The target is a DUF4160 domain-containing protein from Bacteroidota.

Target sequence: MPTFYVIDGVKIQLFFRDHNPPHFHAEFAEYKALIRIDDRQVLEGKLPKNKQKKILTWAKEHQEELMEIWLELQMTDED

Starting antibody Fv: VH: QVQLKESGPGLVAPSQSLSITCTVSGFSLTIYAVNWIRQPPGKGLEWLGMIGGAGGTSYNSALKSRLSITKDNSKSQVFLKMNSLQTDDTARYYCAREEEIDENDETIAYWGQGTLVTVSA VL: DIQMTQTTSSLSASLGDRVTISCRASHDINKYVNWYQQKPDGTLKLLIYYASKLYSGVPSRFSGSGSGTDYSLTISNLEQEDVATYFCQQDDILPYTFGGGTKLEIK

Co-folded model of the target and the binder:
């Protein structure tokens, strides 16, 4: 499970060939959330509020980078 | 103005299913999360679950096996379904909307009036 | 789950009094505590959020304080319209949980 960032103890993960819409996974201790990249809506779960608030702010600032990673991970290994 | 109104069956027999509709106005269900809370007579409040703007749901784990929250954005309606009713499910059921109180921070701020559901043989 | 405890279930006071309602969380909730007023007809209103911030339109005689696990709501200059039940609620983690309520009466 590739972790691309760790922000204030929260692991930010994106998976190969994951389902649409484009999203990332955030994990802090036993808490998990699925967050849509283009508008930061929480699709599933919830982190503790102070962590989630920080991650959503961070994700807005890094939206293009997260989308680039998502798109790369949906590609096959053929090139 | 932001308004929420619950409409339910009033009286339901044990073992049957409860269906309550929350009709909203003054805001879009595609943006704001709606929560369901209940209050047994003379008792405190219990959070049941919520549905977000994107349609993601979260449920109180104590009740998750019996609950379903859905919505119809075009009709401005949120639906609560609860299966296998027992007499201790008798309560006033509320729907409530979150409000953004700070960037990326929401709190339940607008409440419906609640609808009483009595579970009795 | 986080348990929220309001040990005082009912409270009687006089007009003009200052009352304080306590709430304790079973775990640190980082000030993510809200206070709600429930009028006798069952209607609910948000008073205080994030432990101490006054919600828009709420009279300034309501105030909140606390941190960690211990929180309180204070009502100064008690008025007849303050006859209600008051609930604390945490929204730090799911499931959201409420205190048992404190019923305020005017004698």
């Amino acid at each position: 499970m590739p972790t691309f960032y760790v922000i204030d103890g929260v692991k930010i993960q994106l998976f190969f060939r994951d389902h649409n819409p484009p999203h990332f996974h955030a994990e802090f201790a036993e808490y998990k959330a699925l967050i849509r990249i283009d508008d930061r809506q929480v699709l599933e779960g919830k982190l503790p509020k102070n962590k989630q608030k920080k991650i959503l702010t961070w994700a807005k600032e890094h939206q293009e980078e997260l989308m680039e990673i998502w798109l790369e991970l949906q590609m096959t290994d053929e090139d | 103005q932001v308004q929420l109104k619950e409409s339910g069956p009033g009286l339901v027999a044990p073992s049957q299913s409860l269906s309550i509709t929350c009709t909203v106005s003054g805001f879009s269900l595609t943006i704001y999360a709606v929560n369901w809370i209940r209050q047994p007579p003379g008792k405190g409040l219990e959070w049941l679950g919520m549905i977000g703007g994107a349609g993601g749901t979260s449920y109180n784990s104590a009740l998750k096996s019996r609950l379903s929250i859905t919505k119809d954005n075009s009709k401005s309606q949120v639906f609560l379904k609860m299966n296998s009713l027992q007499t201790d499910d008798t309560a006033r059921y509320y729907c409530a909307r979150e409000e953004e109180i700070d960037e990326n921070d929401e709190t339940i701020a607008y409440w419906g009036q609640g609808t009483l559901v009595t579970v009795s043989a | 789950d986080i348990q929220m405890t309001q040990t005082t279930s009912s409270l009687s006071a006089s007009l003009g009094d200052r009352v304080t309602i306590s709430c304790r969380a079973s775990h640190d909730i980082n000030k993510y505590v809200n206070w709600y007023q429930q009028k006798p007809d069952g209607t609910l209103k948000l008073l205080i959020y994030y432990a101490s911030k006054l919600y828009s339109g709420v009279p300034s005689r309501f105030s909140g304080s606390g941190s960690g696990t211990d929180y309180s709501l204070t009502i100064s200059n008690l008025e007849q319209e303050d006859v209600a039940t008051y609930f604390c609620q945490q929204d730090d983690i799911l499931p959201y949980t409420f205190g048992g309520g404190t019923k305020l009466e005017i004698k």

All structures and binding outcomes here are computational predictions, not experimental measurements.

Round 1 tries H:N104V/L:Y32D, which is predicted to make the binder far inferior to the starting design. (H: and L: mark the antibody's heavy and light chains, each numbered sequentially; target residues have no prefix.) In the CDR-H3 loop, H:Asn104 rests against the target's helical Lys53 and Leu56 and hydrogen-bonds to Thr57, while L:Tyr32 in CDR-L1 lies against Lys49 and Asn50. The variant has no reliably modelled pose, and losing either the amide or the aromatic ring could be responsible.

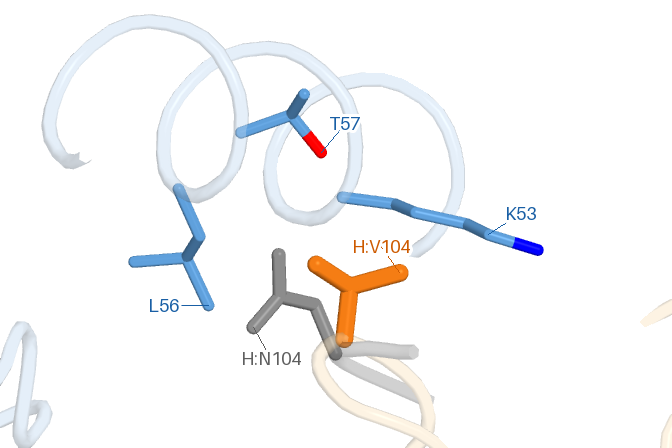
H:N104V beside target Lys53, Leu56 and Thr57, with the old side chain gray, the new one orange and target residues blue. Dashes in these pictures mark polar contacts in a single prediction; the text follows the consensus of the predictions, so the two can differ.

In round 2, introducing H:D105E/L:D91L is expected to weaken binding greatly. Both original aspartates form salt bridges with target Lys49, one from CDR-H3 and one from CDR-L3. Leucine removes one charge and glutamate moves the other outward, which may leave the lysine poorly paired, though the new contacts are too uncertain to read.

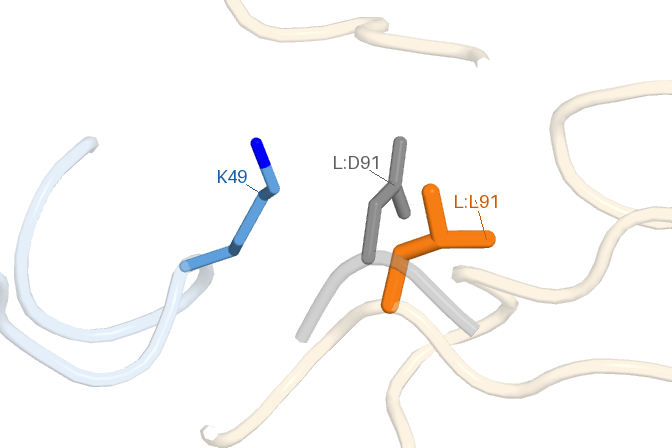
L:D91L beside target Lys49.

Round 3 compares H:E103D/H:N104D with the starting design, and its computed binding is worse. H:Glu103 forms a salt bridge with target Lys60, which a shorter aspartate may struggle to reach. H:Asp104, meanwhile, would put a charge beside hydrophobic Leu56. No trustworthy pose emerges to test either idea.

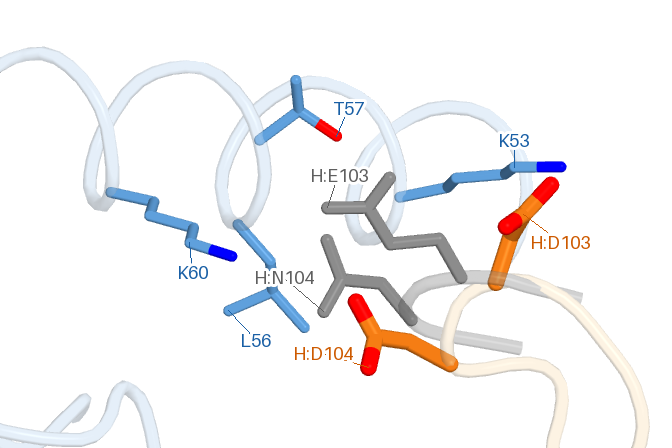
H:E103D/H:N104D with target Lys53, Leu56, Thr57 and Lys60.

Should H:G53D/L:D92S be adopted in round 4, the target is predicted to be held much more weakly. H:Gly53 in CDR-H2 only grazes target Gln41, whereas L:Asp92 hydrogen-bonds to the backbone of Lys49. The variant cannot be placed with confidence. Serine may replace aspartate poorly, or the heavy-chain loop may not accommodate an acid where it had glycine.

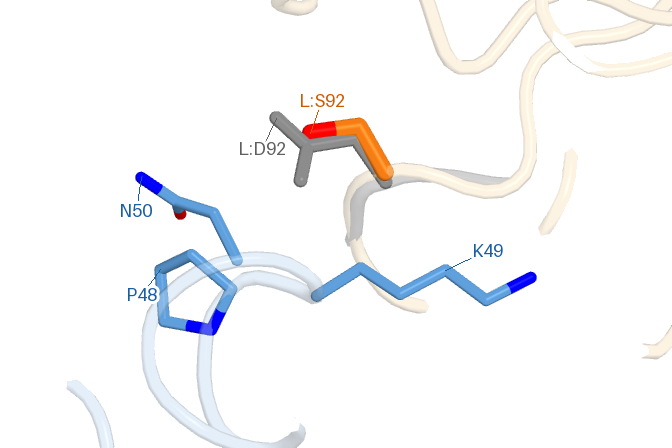
L:D92S overlaid on the earlier design's pose, with target Pro48, Lys49 and Asn50.

In round 5, H:D102E/L:D92V keeps predicted binding about steady. H:Glu102 preserves the salt bridge to target Lys53. L:Val92 gives up a hydrogen bond to Lys49 but retains the one between the two backbones. The acid at L:92 therefore seems dispensable, which casts some suspicion on H:G53D in the previous round. The starting design stays in place.

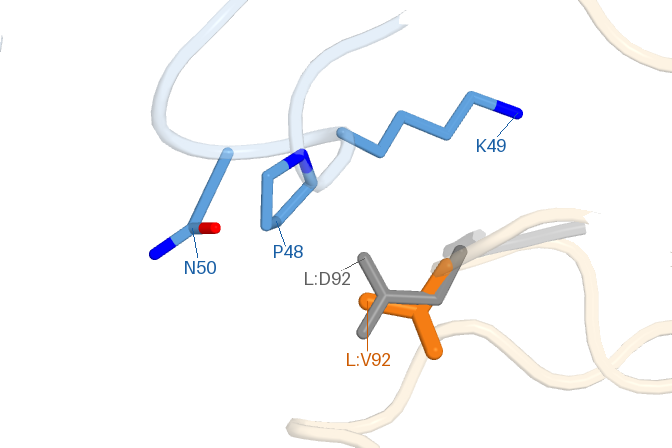
L:D92V with target Pro48, Lys49 and Asn50.

The short version for round 6, H:N104D/H:T107E: much worse predicted binding. Aspartate again replaces the neutral amide near target Leu56 and Thr57, and H:Thr107, which only brushes Lys49, becomes acidic too. No dependable pose results. Adding negative charge near the target's lysines is apparently not enough to help.

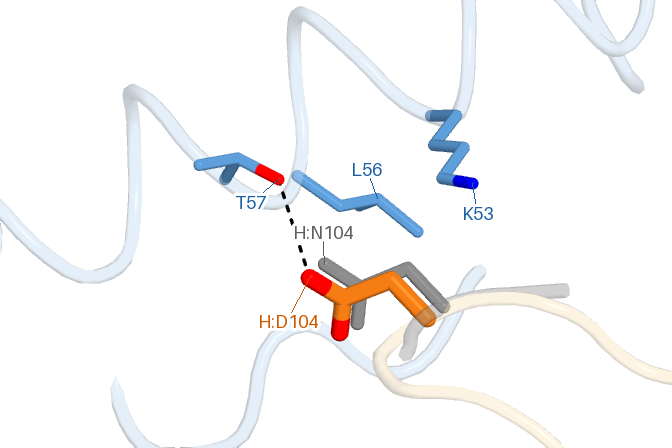
H:N104D with target Lys53, Leu56 and Thr57.

Round 7 brings H:E103D/H:D105S, which is modelled as far inferior to the starting design. The original acids pair with target Lys60 and Lys49, respectively. Shortening the first and neutralizing the second could disrupt both salt bridges, although the variant's placement is too uncertain to confirm this.

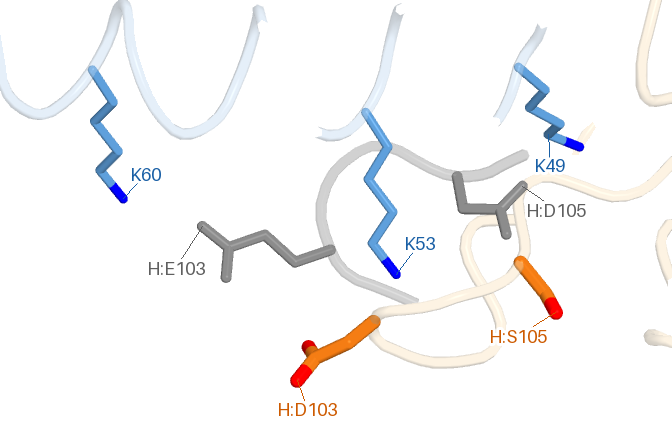
H:E103D/H:D105S with target Lys49, Lys53 and Lys60.

If H:G56E/L:N30F is introduced, as in round 8, binding is expected to weaken. H:Gly56 has only fleeting contact with target Leu43, as does L:Asn30 with Asn50. Both replacements are bulkier, but these marginal contacts do not explain the loss, and the variant's pose is unresolved.

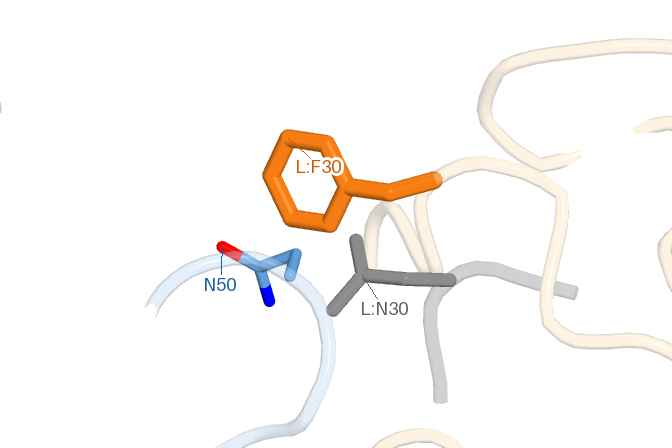
L:N30F beside target Asn50.

Round 9 sets H:D105Y/L:Y32E against the starting design, and its predicted binding is far worse. The pair removes both a salt bridge to target Lys49 and the ring lying against Lys49 and Asn50. No convincing pose is found, suggesting that an acid and an aromatic ring cannot simply trade places around this lysine.

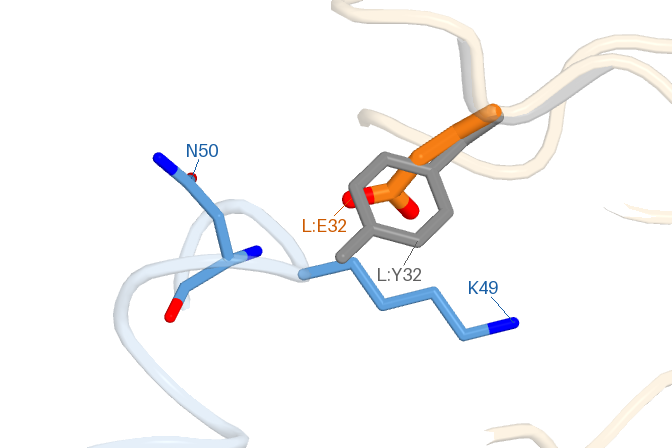
L:Y32E overlaid on the earlier design's pose, with target Lys49 and Asn50.

With H:N104F/L:L94V in round 10, the target is predicted to be held more tightly. H:Phe104 gives up asparagine's hydrogen bond to Thr57 and its contact with Lys53, and instead lies against Arg40, Leu56, Thr57 and Lys60. Leucine, threonine's methyl group and the carbon stems of arginine and lysine can offer a ring a broad nonpolar surface. L:Val94 touches Lys46 just as leucine did. Phenylalanine is thus the more visible change, but its effect is not isolated. Both substitutions are carried forward in the best design so far.

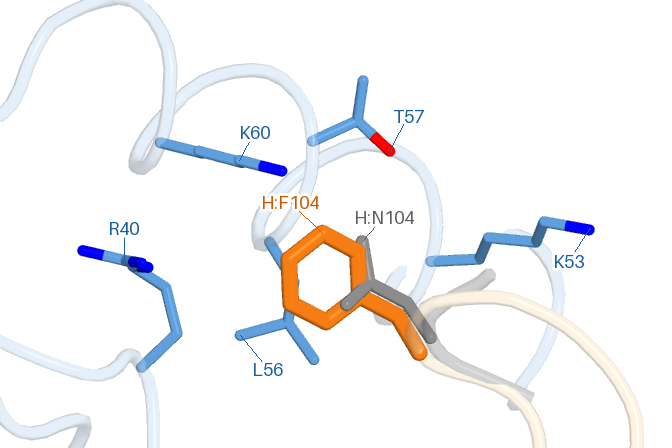
H:N104F with target Arg40, Lys53, Leu56, Thr57 and Lys60.

In round 11, H:F104I/H:E106K lowers computed binding. H:Ile104 touches target Lys53, Leu56 and Thr57 but no longer reaches Arg40 or Lys60. H:Lys106 keeps the backbone hydrogen bond to Lys49 while bringing positive charge to an already basic surface. Elsewhere, L:Asp92 gains a hydrogen bond to Asn50, but H:Asp102 and H:Asp105 lose their salt bridges and L:Tyr96 leaves Lys46. Reduced packing, repulsion or both may be at work.

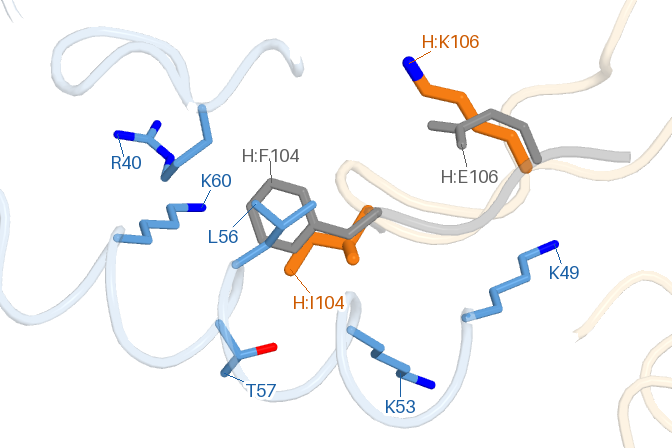
H:F104I/H:E106K with target Arg40, Lys49, Lys53, Leu56, Thr57 and Lys60.

The prediction for round 12, H:A54G/H:G56S, in brief: likely no change. H:Ala54 touches target Gln41 and Leu43 and makes a backbone hydrogen bond to Gln41, whereas glycine only skims Gln41. Position H:56 remains at the fringe, near Leu43. H:Asp105 loses its bridge to Lys49 as L:Asp92 gains a hydrogen bond to Asn50. These shifts may be minor or may offset one another, and neither substitution is kept.

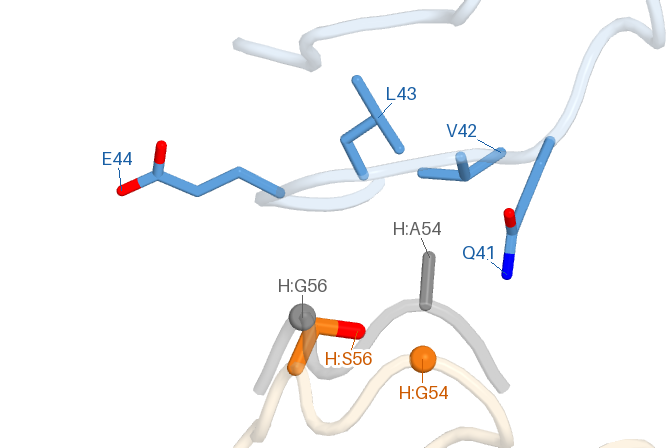
H:A54G/H:G56S with target Gln41, Val42, Leu43 and Glu44.

Round 13 tries H:D105K/H:E106Y, which is expected to leave the binder far inferior to the best design so far. H:Asp105 forms a salt bridge with target Lys49, and H:Glu106 makes a backbone hydrogen bond to it. Removing both acids and adding a lysine plausibly spoils the loop's charge match with the target, though no reliable pose shows the new arrangement.

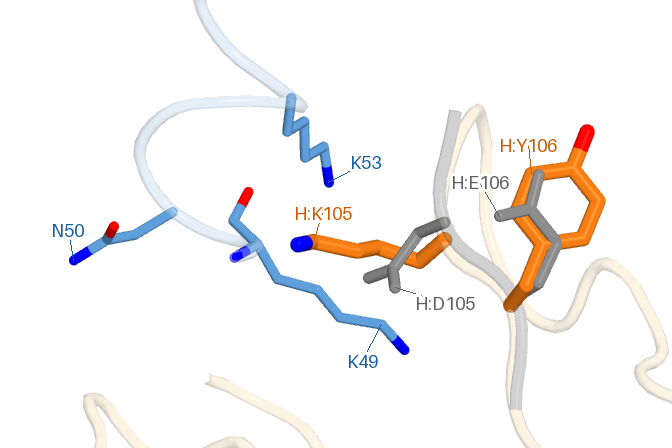
H:D105K/H:E106Y overlaid on the earlier design's pose, with target Lys49, Asn50 and Lys53.

If H:G55R/H:F104Y is introduced in round 14, modelled binding stays about the same. Neither glycine nor arginine at H:55 makes lasting contact with the target. H:Tyr104 keeps phenylalanine's partners, adds Lys53 and hydrogen-bonds to Arg40. A new hydrogen bond need not pay off, since polar groups must give up water to form it. The best design so far is unchanged.

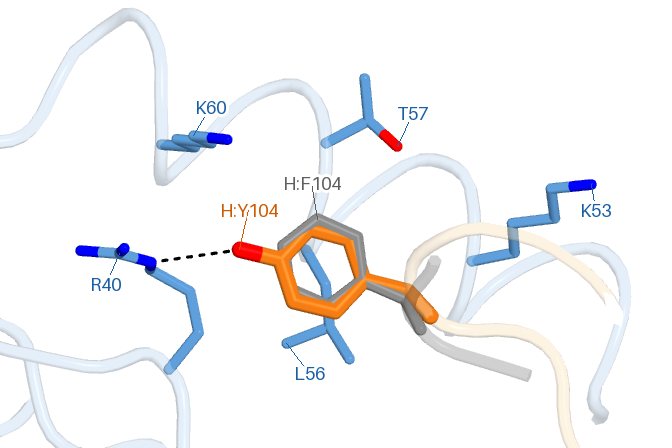
H:F104Y with target Arg40, Lys53, Leu56, Thr57 and Lys60.

Round 15 weighs H:G53N/L:D92N against the best design so far, and its computed binding is better. H:Asn53, like glycine, hardly reaches target Gln41. L:Asn92 keeps the hydrogen bonds to the backbones of Lys49 and Asn50 and adds another to Asn50, perhaps because an amide can donate as well as accept. That may contribute to the gain, which comes despite H:Asp105 losing its bridge to Lys49. Both substitutions are kept.

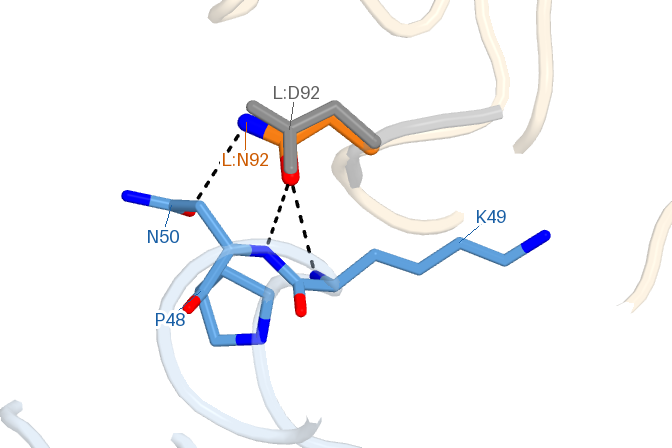
L:D92N with target Pro48, Lys49 and Asn50.

Should L:N30D/L:V94I be adopted in round 16, the target is expected to be held more tightly. L:Asn30 by now rests against target Asn50, and aspartate keeps that contact while adding a hydrogen bond, as L:Asn92 loses its newest one to the same residue. L:Ile94 still touches Lys46. A charged acceptor for Asn50 or a little more nonpolar surface against Lys46 could explain the gain, and the pair is retained.

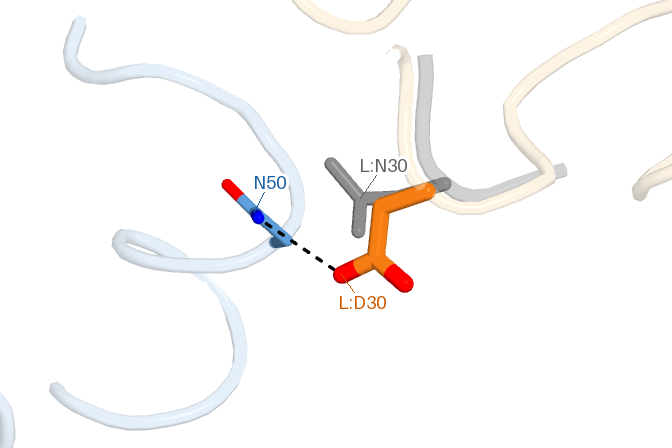
L:N30D beside target Asn50.

The best design overall carries H:G53N/H:N104F/L:N30D/L:D92N/L:L94I relative to the start. It is predicted to bind far better than the starting design, with moderate confidence in the modelled interface.

Final sequence: VH: QVQLKESGPGLVAPSQSLSITCTVSGFSLTIYAVNWIRQPPGKGLEWLGMIGNAGGTSYNSALKSRLSITKDNSKSQVFLKMNSLQTDDTARYYCAREEEIDEFDETIAYWGQGTLVTVSA VL: DIQMTQTTSSLSASLGDRVTISCRASHDIDKYVNWYQQKPDGTLKLLIYYASKLYSGVPSRFSGSGSGTDYSLTISNLEQEDVATYFCQQDNIIPYTFGGGTKLEIK

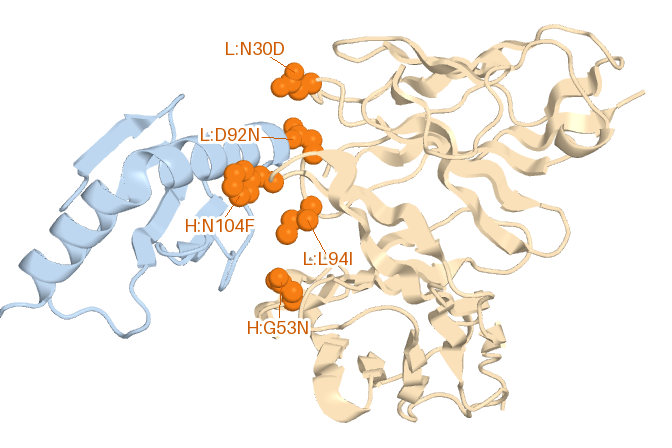
The whole final complex, with the target pale blue, the binder pale orange and side chains that differ from the start as orange spheres.

Against this lysine-rich site, the predictions favor well-placed acids around an aromatic contact, although paired substitutions leave individual contributions uncertain. H:104 suits phenylalanine or tyrosine, spanning target Arg40, Leu56, Thr57 and Lys60. Around it, they favor either acid at H:102 for Lys53, glutamate at H:103 for Lys60, and keeping H:Glu106 and H:Asp105, the latter pairing with Lys53 instead of Lys49 in the final model.

On the light chain, they favor L:Asp91 and L:Tyr32 against target Lys49, L:Asn92 along the backbone of Lys49 and Asn50, and L:Asp30 as an acceptor for Asn50. Nonpolar side chains complete the surface, with L:Ile93 on Tyr31 and Pro48 and L:Ile94 on Lys46. CDR-H2 makes only modest contact.

The changes to avoid are those seen only in variants with weaker predicted binding, chiefly an aliphatic or acidic residue at H:104, a shorter acid at H:103, and replacement of H:Asp105, H:Glu106, L:Asp91 or L:Tyr32. Variants with extra acids at H:53, H:56 or H:107 also fare worse, so negative charge appears most useful where it has a specific partner.